# Antibody substitutions at the TusB interface

The target was the sulfurtransferase complex subunit TusB from Gammaproteobacteria.

Target sequence: MQLHILNSSASLSRCQSSISDTDSIILIEDAVVLSTSILQKVSASIAVFALNDDLARRGINPPDRIKALSFSEFVDLCADHTQCLSW

Starting antibody Fv, with its heavy (HC) and light (LC) chains each numbered sequentially: VH: QVQLQQSGPRLVRPSQTLSLTCAISGDSISSGVSIFSWIRQSPSRGLEWLGRTYVNIIFGDDYAVSVKSRITVNPDTSRNQFTLQLNSVTPEDTALYYCARIKFTRTEEPTVKGYWGQGTLVTVSS VL: QSALTQPASVSGSPGQSITISCTGTSSNIGRFMYVSWYQQHPDKAPKVLLYEVNKRPSGVSSRFSGSKSGNTASLTISGLQAEDQADYHCSSYTDDNETVFGGGTKLTVL

In silico complex, binder last:
């Protein structure tokens, strides 16, 4: 299981072919703007997260299926995956 | 017992580079996720955060706008230490400098532990 | 000028409770949960009392508690003791990914 860390609005197109159905995605920094569209572009089996700090900074309310994480929860998420990839 | 041991010069001339070291004992700098920071204190400005760097997580460094053009903060895992470089110092950089660590743990309460060095008084003067 | 506003001093008698305020803006305290409080005795480094508004590190007495409402965070010290006489600082994360401090509050135990 891999965690894909997206930090820009362009990050999804760079990683999309590398995401397997058992992987997870977290949106950080500018990538949190993808929260409005990403669920239509990835398999329903893929868990999608966003960093709460970046959502709050930008005034974004994500869909219910995207869980907003604190920084400490993000640290735990990284530790729960065998590999973390930054895009 | 985890300790942050500070070292560096006490006197620096204007226009020179201030270099300070924070050595970690009792734990590894790369043990878990950590945020390392430099903070300085003066009578006129109180506590002033200068910058942070992250270890074992993907974030880049953050620096205070007031020093961003002159500052570098570097972890050195092989020496188990953490450094500050502040270029082109002026007398306004005279202060007591502290290093600090915030370590994230998964299995202990509290899940966050904070540590501070004892401070290094630096005077910038001709 | 400190980015966060604290009262310059506060006093109380042993056994009483006191509260120290820390007021920022919607770009720091009002937006983020990363408010910390520090105790600093003379000639000593600051010590973390609270992080994430109201969480205590190991070894910090439950007499120290914290809260925030809107743009203002508060530190409350109950059951004042002589060793509580110190400077108290607040800090907050900001929209610019900085950390900013308050000007500090000198607590005198009478």
């Amino acid at each position: 299981m891999q965690l894909h860390i997206l930090n820009s609005s362009a990050s999804l197109s760079r990683c999309q072919s590398s995401i397997s159905d058992t992987d997870s995605i977290i949106l950080i920094e500018d990538a949190v703007v993808l929260s409005t569209s990403i669920l239509q572009k990835v398999s329903a089996s893929i868990a999608v997260f966003a960093l709460n700090d970046d959502l709050a900074r930008r005034g974004i309310n994500p869909p219910d299926r995207i869980k907003a994480l604190s920084f400490s929860e993000f640290v735990d998420l990284c530790a729960d995956h065998t590999q973390c990839l930054s895009w | 017992q985890v300790q942050l041991q500070q070292s560096g010069p006490r006197l620096v001339r204007p226009s020179q580079t201030l270099s300070l070291t924070c050595a970690i004992s009792g734990d590894s700098i790369s043990s878990g996720v950590s945020i390392f920071s430099w903070i300085r204190q003066s009578p006129s400005r109180g506590l002033e955060w200068l910058g942070r760097t992250y270890v074992n997580i993907i974030f880049g460094d953050d620096y205070a706008v007031s020093v961003k053009s002159r500052i570098t903060v570097n972890p050195d895992t092989s020496r188990n230490q953490f450094t500050l470089q502040l270029n082109s110092v002026t007398p306004e950089d005279t202060a007591l400098y502290y290093c600090a660590r915030i370590k994230f743990t998964r299995t202990e309460e509290p899940t966050v532990k904070g540590y501070w060095g004892q401070g290094t008084l630096v005077t910038v003067s001709s | 000028q400190s980015a966060l506003t604290q009262p310059a001093s506060v006093s109380g008698s042993p056994g009483q409770s006191i509260t120290i305020s820390c007021t920022g803006t919607s770009s720091n305290i009002g937006r983020f949960m990363y408010v910390s409080w520090y105790q600093q005795h003379p000639d000593k480094a600051p010590k973390v009392l609270l992080y994430e508004v109201n969480k205590r590190p190991s070894g910090v007495s439950s007499r120290f508690s914290g809260s925030k409402s809107g743009n203002t965070a508060s530190l409350t010290i109950s059951g004042l003791q002589a060793e509580d006489q110190a400077d108290y600082h607040c800090s907050s994360y900001t929209d610019d990914n900085e950390t900013v401090f308050g000007g500090g509050t000198k607590l005198t135990v009478l």

All structures and outcomes described here came from computational prediction, and none was measured.

## The heavy-chain loops and the light-chain edge

The first candidate, HC p.Phe59Gly, removed a CDR-H2 ring that lay against TusB Ile28, Leu51, Phe71 and Phe74. It was predicted to bind worse than the parent sequence, meaning the best design so far, and its binding position was uncertain. Glycine probably left this hydrophobic patch uncovered or made the loop too flexible.

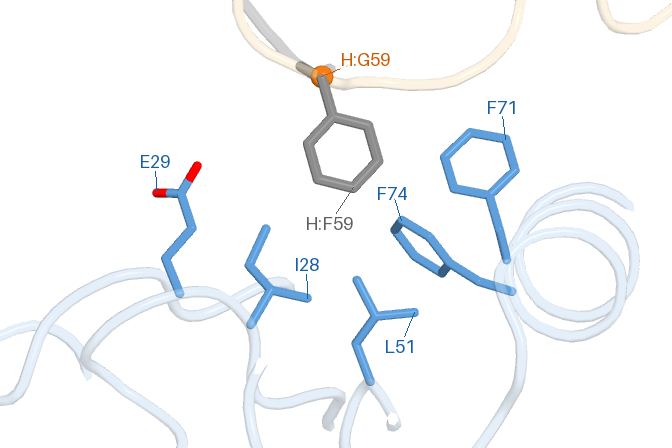
HC p.Phe59Gly is overlaid on the parent pose near TusB Ile28, Leu51, Phe71 and Phe74, with the old residue gray, the new orange and the target blue. These views use one predicted model apiece and draw its polar contacts as dashes; the text follows the consensus of the predictions, so the two can differ.

HC p.Phe59Ser + LC p.Phe32Thr + LC p.Tyr93Arg replaced the same ring, another resting on TusB Asp53, and a tyrosine that grazed TusB Arg57. Predicted binding was worse, with no reliable structure to inspect. Lost nonpolar surface or repulsion between the two arginines could have contributed.

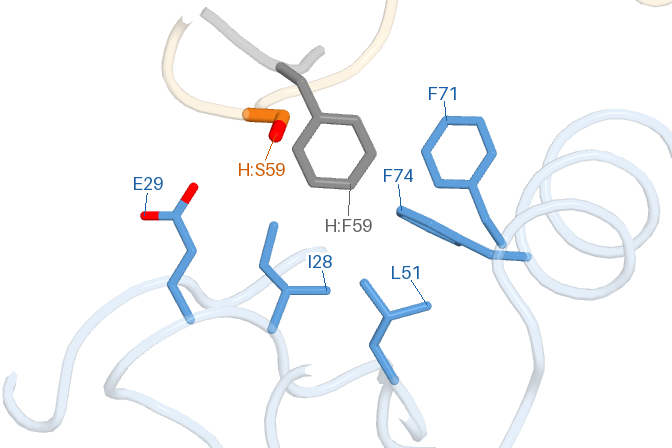
HC p.Phe59Ser is shown with TusB Ile28, Leu51, Phe71 and Phe74.

In CDR-H3, HC p.Arg106Glu reversed the charge of a residue that touched TusB Ala79 and formed a salt bridge with TusB Asp80. This candidate was predicted to bind worse. Its contacts were unresolved, but it likely exchanged an attraction for repulsion between carboxylates.

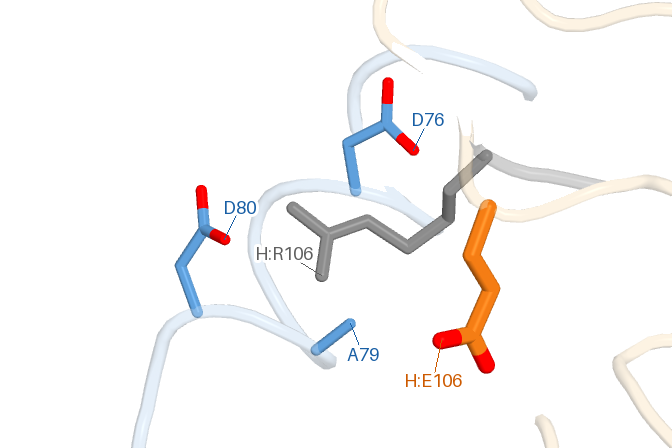
HC p.Arg106Glu is overlaid on the parent pose beside TusB Asp76, Ala79 and Asp80.

LC p.Arg31Gln + LC p.Phe32Val + LC p.Tyr93Val altered residues that met TusB Ala56, Asp53 and, faintly, Arg57, respectively. Binding was predicted to be worse, and the complex could not be modelled reliably. The shorter side chains may have fallen short of this helix.

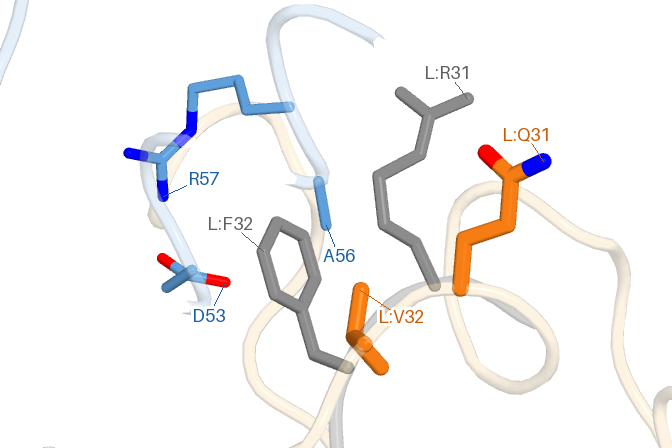
LC p.Arg31Gln and LC p.Phe32Val appear with TusB Asp53, Ala56 and Arg57.

HC p.Ile35Leu + HC p.Ile57Leu + HC p.Phe104Met changed residues surrounding TusB Phe71. HC Ile57 also reached TusB Phe74, and HC Phe104 met TusB Ser72 and Val75. The combination was predicted to bind worse and had no dependable placement. Because every replacement was still hydrophobic, side-chain shape probably mattered.

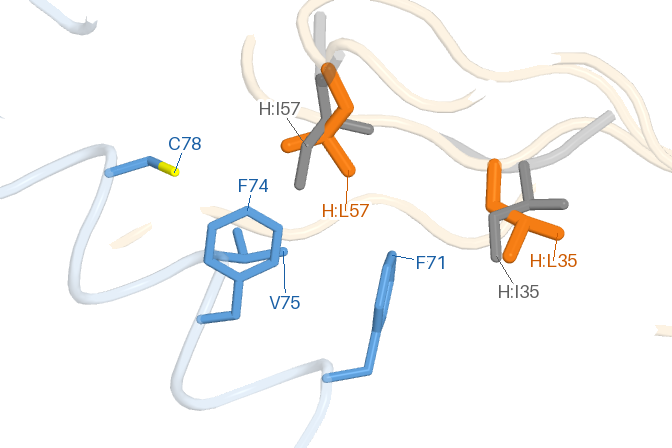
HC p.Ile57Leu and HC p.Ile35Leu are drawn with TusB Phe71, Phe74, Val75 and Cys78.

HC p.Phe59Leu put an aliphatic side chain in place of the ring on TusB Ile28, Leu51, Phe71 and Phe74. It was predicted to bind about as well, and the parent sequence was retained. Leucine kept only the contacts with the target's phenylalanines, suggesting that neither aromaticity nor the ring's full reach was essential.

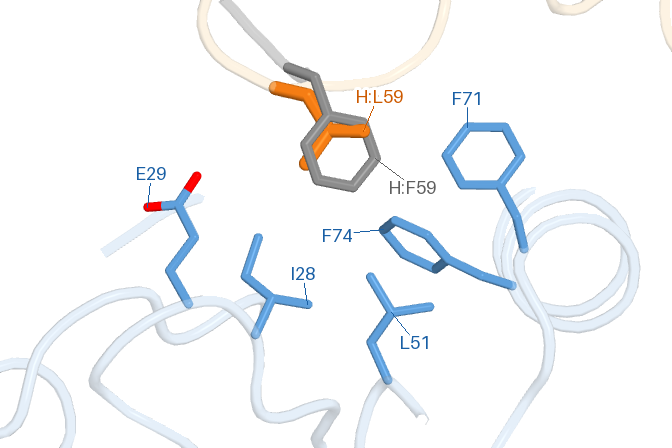
HC p.Phe59Leu is shown with TusB Ile28, Leu51, Phe71 and Phe74.

Next came HC p.Val33Trp + HC p.Ile57Trp + HC p.Arg106Asn. The valine had touched TusB Val75, the isoleucine TusB Phe71 and Phe74, and the arginine TusB Ala79 and Asp80. The prediction was for worse binding, with the geometry unsettled. The tryptophans may have crowded the surface, and neutral asparagine could not preserve a salt bridge.

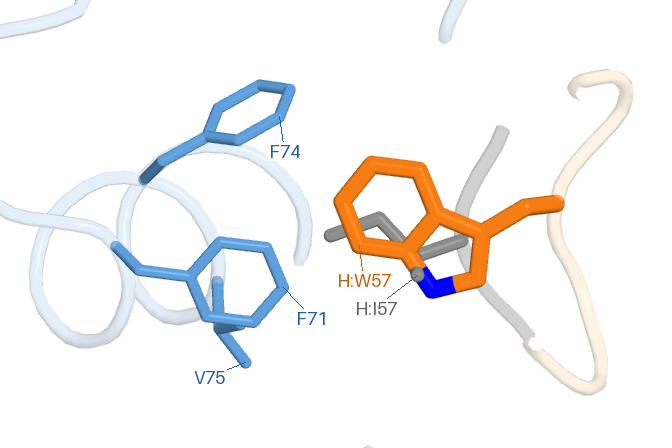
HC p.Ile57Trp is overlaid on the parent pose near TusB Phe71, Phe74 and Val75.

HC p.Tyr54Leu + HC p.Phe104Leu + LC p.Asp95Trp exchanged two rings bordering TusB Phe71 and an aspartate whose backbone hydrogen-bonded to TusB Arg57. This candidate was predicted to bind worse. Without a trustworthy structure, both looser packing around TusB Phe71 and excess bulk in CDR-L3 remained possible explanations.

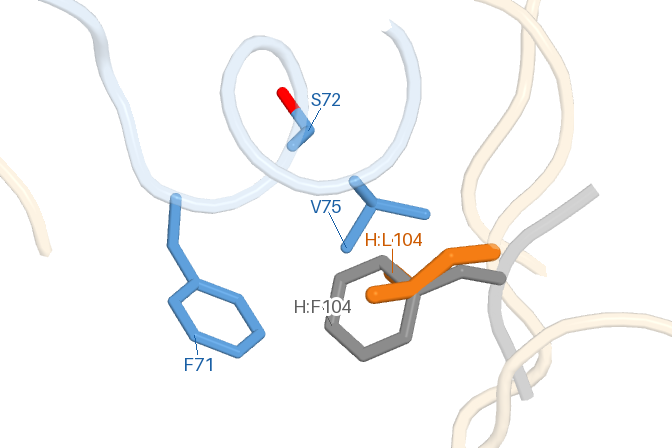
HC p.Phe104Leu appears with TusB Phe71, Ser72 and Val75.

LC p.Arg31Glu reversed the charge of the CDR-L1 residue lying against TusB Ala56. Predicted binding worsened, and no new contacts could be assigned. Contact with alanine did not explain a charge preference, although nearby TusB Asp53 might have repelled the glutamate.

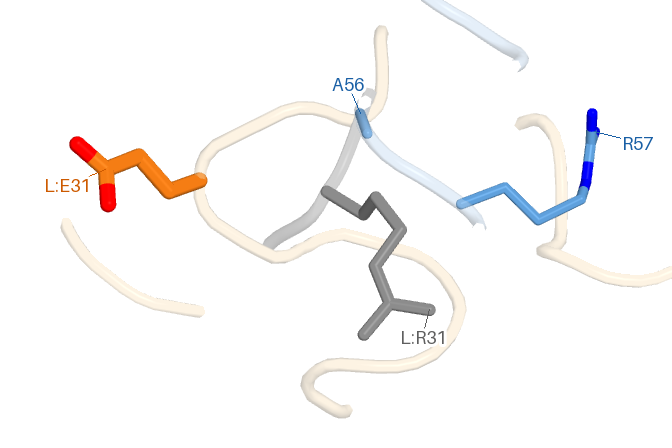
LC p.Arg31Glu is overlaid on the parent pose beside TusB Ala56 and Arg57.

HC p.Phe59Leu + HC p.Thr107Ser revisited the ring on the hydrophobic patch and changed a threonine with no persistent target contact. Predicted binding was essentially unchanged, so neither substitution was kept. Leucine again met TusB Phe71 and Phe74, serine found no steady partner, and LC Tyr93 gained a contact with TusB Asp53. The threonine's methyl group appeared dispensable.

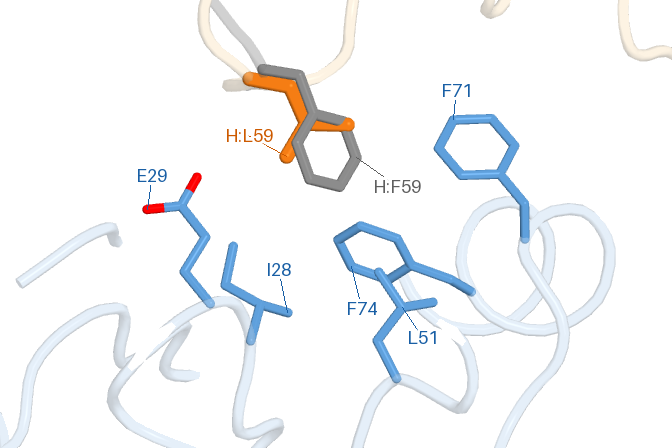
HC p.Phe59Leu is drawn with TusB Ile28, Glu29, Leu51, Phe71 and Phe74.

## The light chain around TusB Asn52 and Asp53

LC p.Met33Ser shortened a side chain that only brushed TusB Asn52 and Ser70. The candidate was predicted to bind worse and could not be placed with confidence. Such faint contacts hardly explained the loss; methionine may also have supported the shape of CDR-L1.

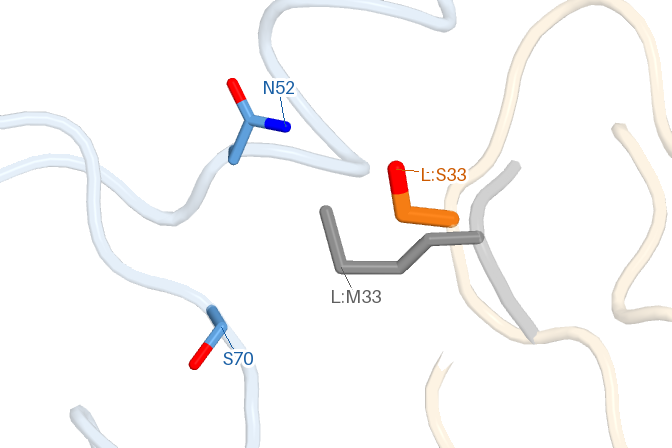
LC p.Met33Ser is shown with TusB Asn52 and Ser70.

LC p.Tyr93Leu replaced the CDR-L3 tyrosine at the fringe of TusB Arg57. It was predicted to bind better and became the parent sequence. Leucine settled against TusB Asp53, LC Phe32 reached TusB Arg57, and LC Glu52 hydrogen-bonded to TusB Ser70 and the backbone of TusB Phe71. Although LC Tyr34 lost a hydrogen bond to TusB Asp53, the smaller residue may have let the light chain sit more snugly.

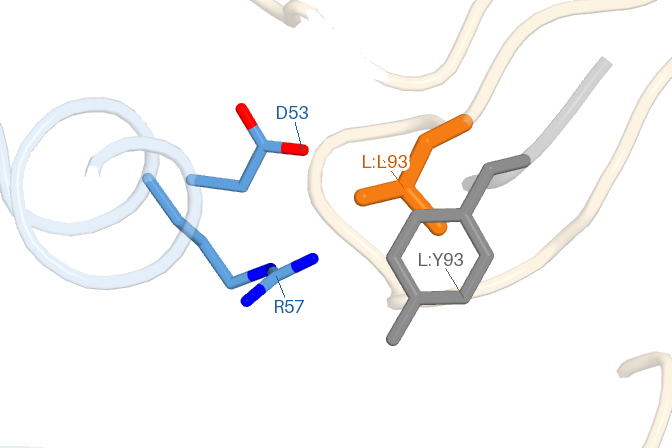
LC p.Tyr93Leu appears with TusB Asp53 and Arg57.

## The margins of the aromatic patch

HC p.Ile58Phe + HC p.Phe104Met changed an isoleucine touching TusB Ile28 and the ring over TusB Phe71, Ser72 and Val75. The pair was predicted to bind about the same and was not carried forward. Methionine preserved the ring's partners, while HC Phe58 met TusB Ser86 instead. This tolerance of methionine hinted that the earlier loss with HC p.Phe104Met involved the accompanying leucines, though the background differed.

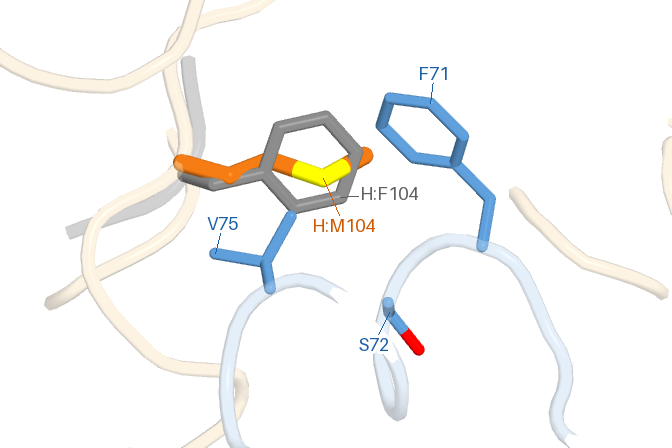
HC p.Phe104Met is drawn with TusB Phe71, Ser72 and Val75.

HC p.Phe59Val + HC p.Gly60Lys + LC p.Tyr34Thr spanned both chains. In the parent sequence, the phenylalanine covered TusB Ile28, Glu29, Leu51, Phe71 and Phe74, the glycine had no stable partner, and the tyrosine's backbone hydrogen-bonded to TusB Asp53. This candidate was predicted to bind far better, and all three substitutions were carried forward.

Valine touched only TusB Phe71, the lysine's backbone hydrogen-bonded to TusB Glu29, and HC Ile58 shifted from TusB Ile28 to Ser86. Threonine kept the backbone bond to TusB Asp53 and added one through its side chain. New polar contacts may have outweighed the reduced packing, but no single substitution could be credited.

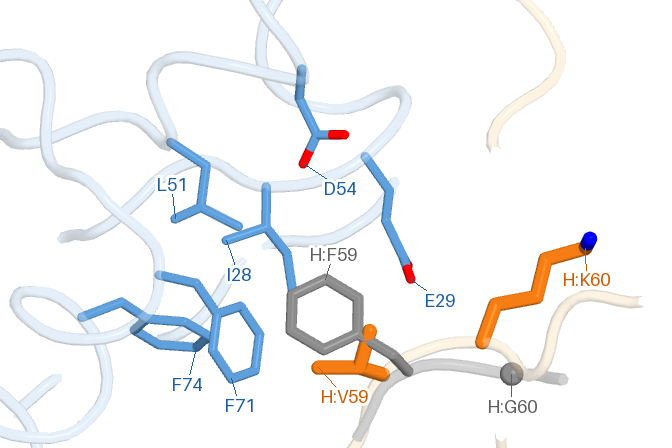
HC p.Phe59Val and HC p.Gly60Lys are shown with TusB Ile28, Glu29, Leu51, Phe71 and Phe74.

HC p.Pro110Leu + LC p.Thr34Asp replaced a proline against TusB Asp76 and the threonine bonded to TusB Asp53. Predicted to bind better, it became the parent sequence. Leucine met TusB Ser72, aspartate retained only the backbone bond, and HC Val59 lost contact with TusB Phe71. These contacts did not readily explain the gain, particularly with one acid now beside another. Removing proline's constraint may have helped CDR-H3 adjust.

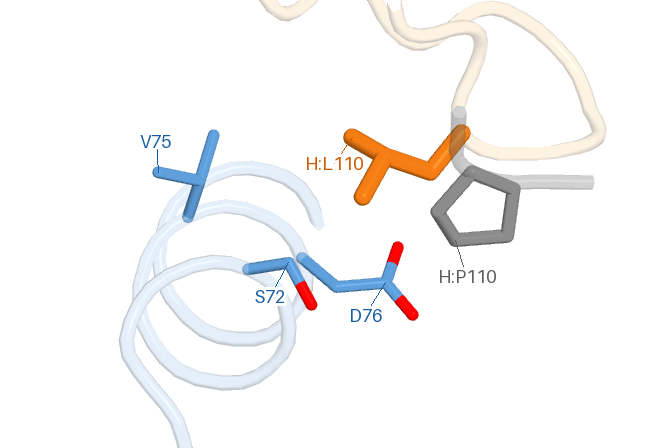
HC p.Pro110Leu appears with TusB Ser72, Val75 and Asp76.

LC p.Phe32Tyr added a hydroxyl to the ring resting on TusB Asp53 and Arg57. Predicted binding stayed about level, and the parent sequence stood. Tyrosine held those contacts and also reached TusB Ala56, suggesting that the shared ring supplied most of the useful packing.

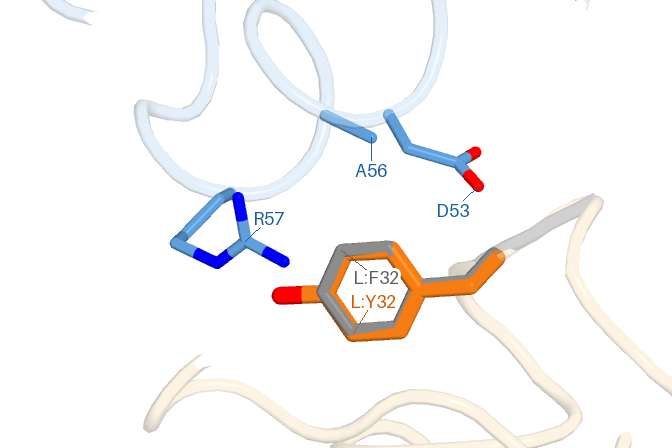
LC p.Phe32Tyr is drawn with TusB Asp53, Ala56 and Arg57.

## The whole interface

The best design was HC p.Phe59Val + HC p.Gly60Lys + HC p.Pro110Leu + LC p.Tyr34Asp + LC p.Tyr93Leu. It was predicted to bind far better than the starting antibody, with a confidently modelled interface.

Final sequences: VH: QVQLQQSGPRLVRPSQTLSLTCAISGDSISSGVSIFSWIRQSPSRGLEWLGRTYVNIIVKDDYAVSVKSRITVNPDTSRNQFTLQLNSVTPEDTALYYCARIKFTRTEELTVKGYWGQGTLVTVSS VL: QSALTQPASVSGSPGQSITISCTGTSSNIGRFMDVSWYQQHPDKAPKVLLYEVNKRPSGVSSRFSGSKSGNTASLTISGLQAEDQADYHCSSLTDDNETVFGGGTKLTVL

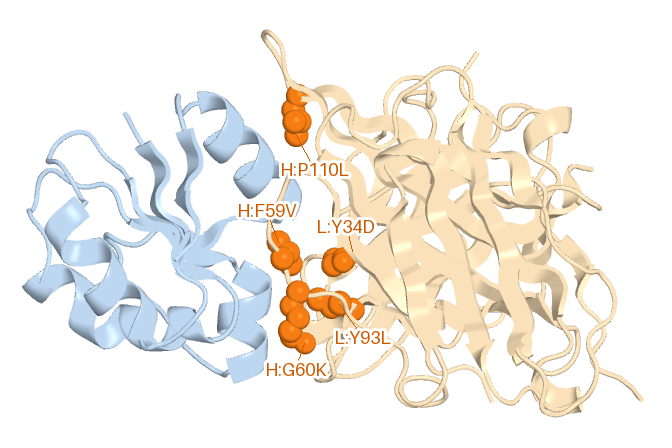
The final complex shows TusB in pale blue and the antibody in pale orange, with side chains that differ from the start as orange spheres.

The predictions favored a close hydrophobic fit around TusB Phe71, Phe74 and Val75, supplied by HC Val33, Ile35, Tyr54, Ile57 and Phe104. HC position 59 did not need a ring, accepting leucine alone or valine in combination. Beside this patch, they favored positive HC Arg106, which formed salt bridges with TusB Asp76 and Asp80 in the final model.

Along TusB Asp53 to Arg57, the preferred partners were LC Arg31, an aromatic ring at LC 32 and leucine at LC 93, with LC Met33 alongside. Modelled hydrogen bonds completed the rim: the HC 60 backbone to TusB Glu29, the LC 33 and 34 backbones to TusB Asp53, CDR-L3 to TusB Arg57, and LC Glu52 and Lys55 to TusB Ser70 and Ser72.

The predictions argued against glycine at HC 59, glutamate at HC 106 or LC 31, and serine at LC 33. With less certainty, because these changes came in groups, they also disfavored small residues at LC 32 and enlarging or reshaping several side chains around TusB Phe71 at once.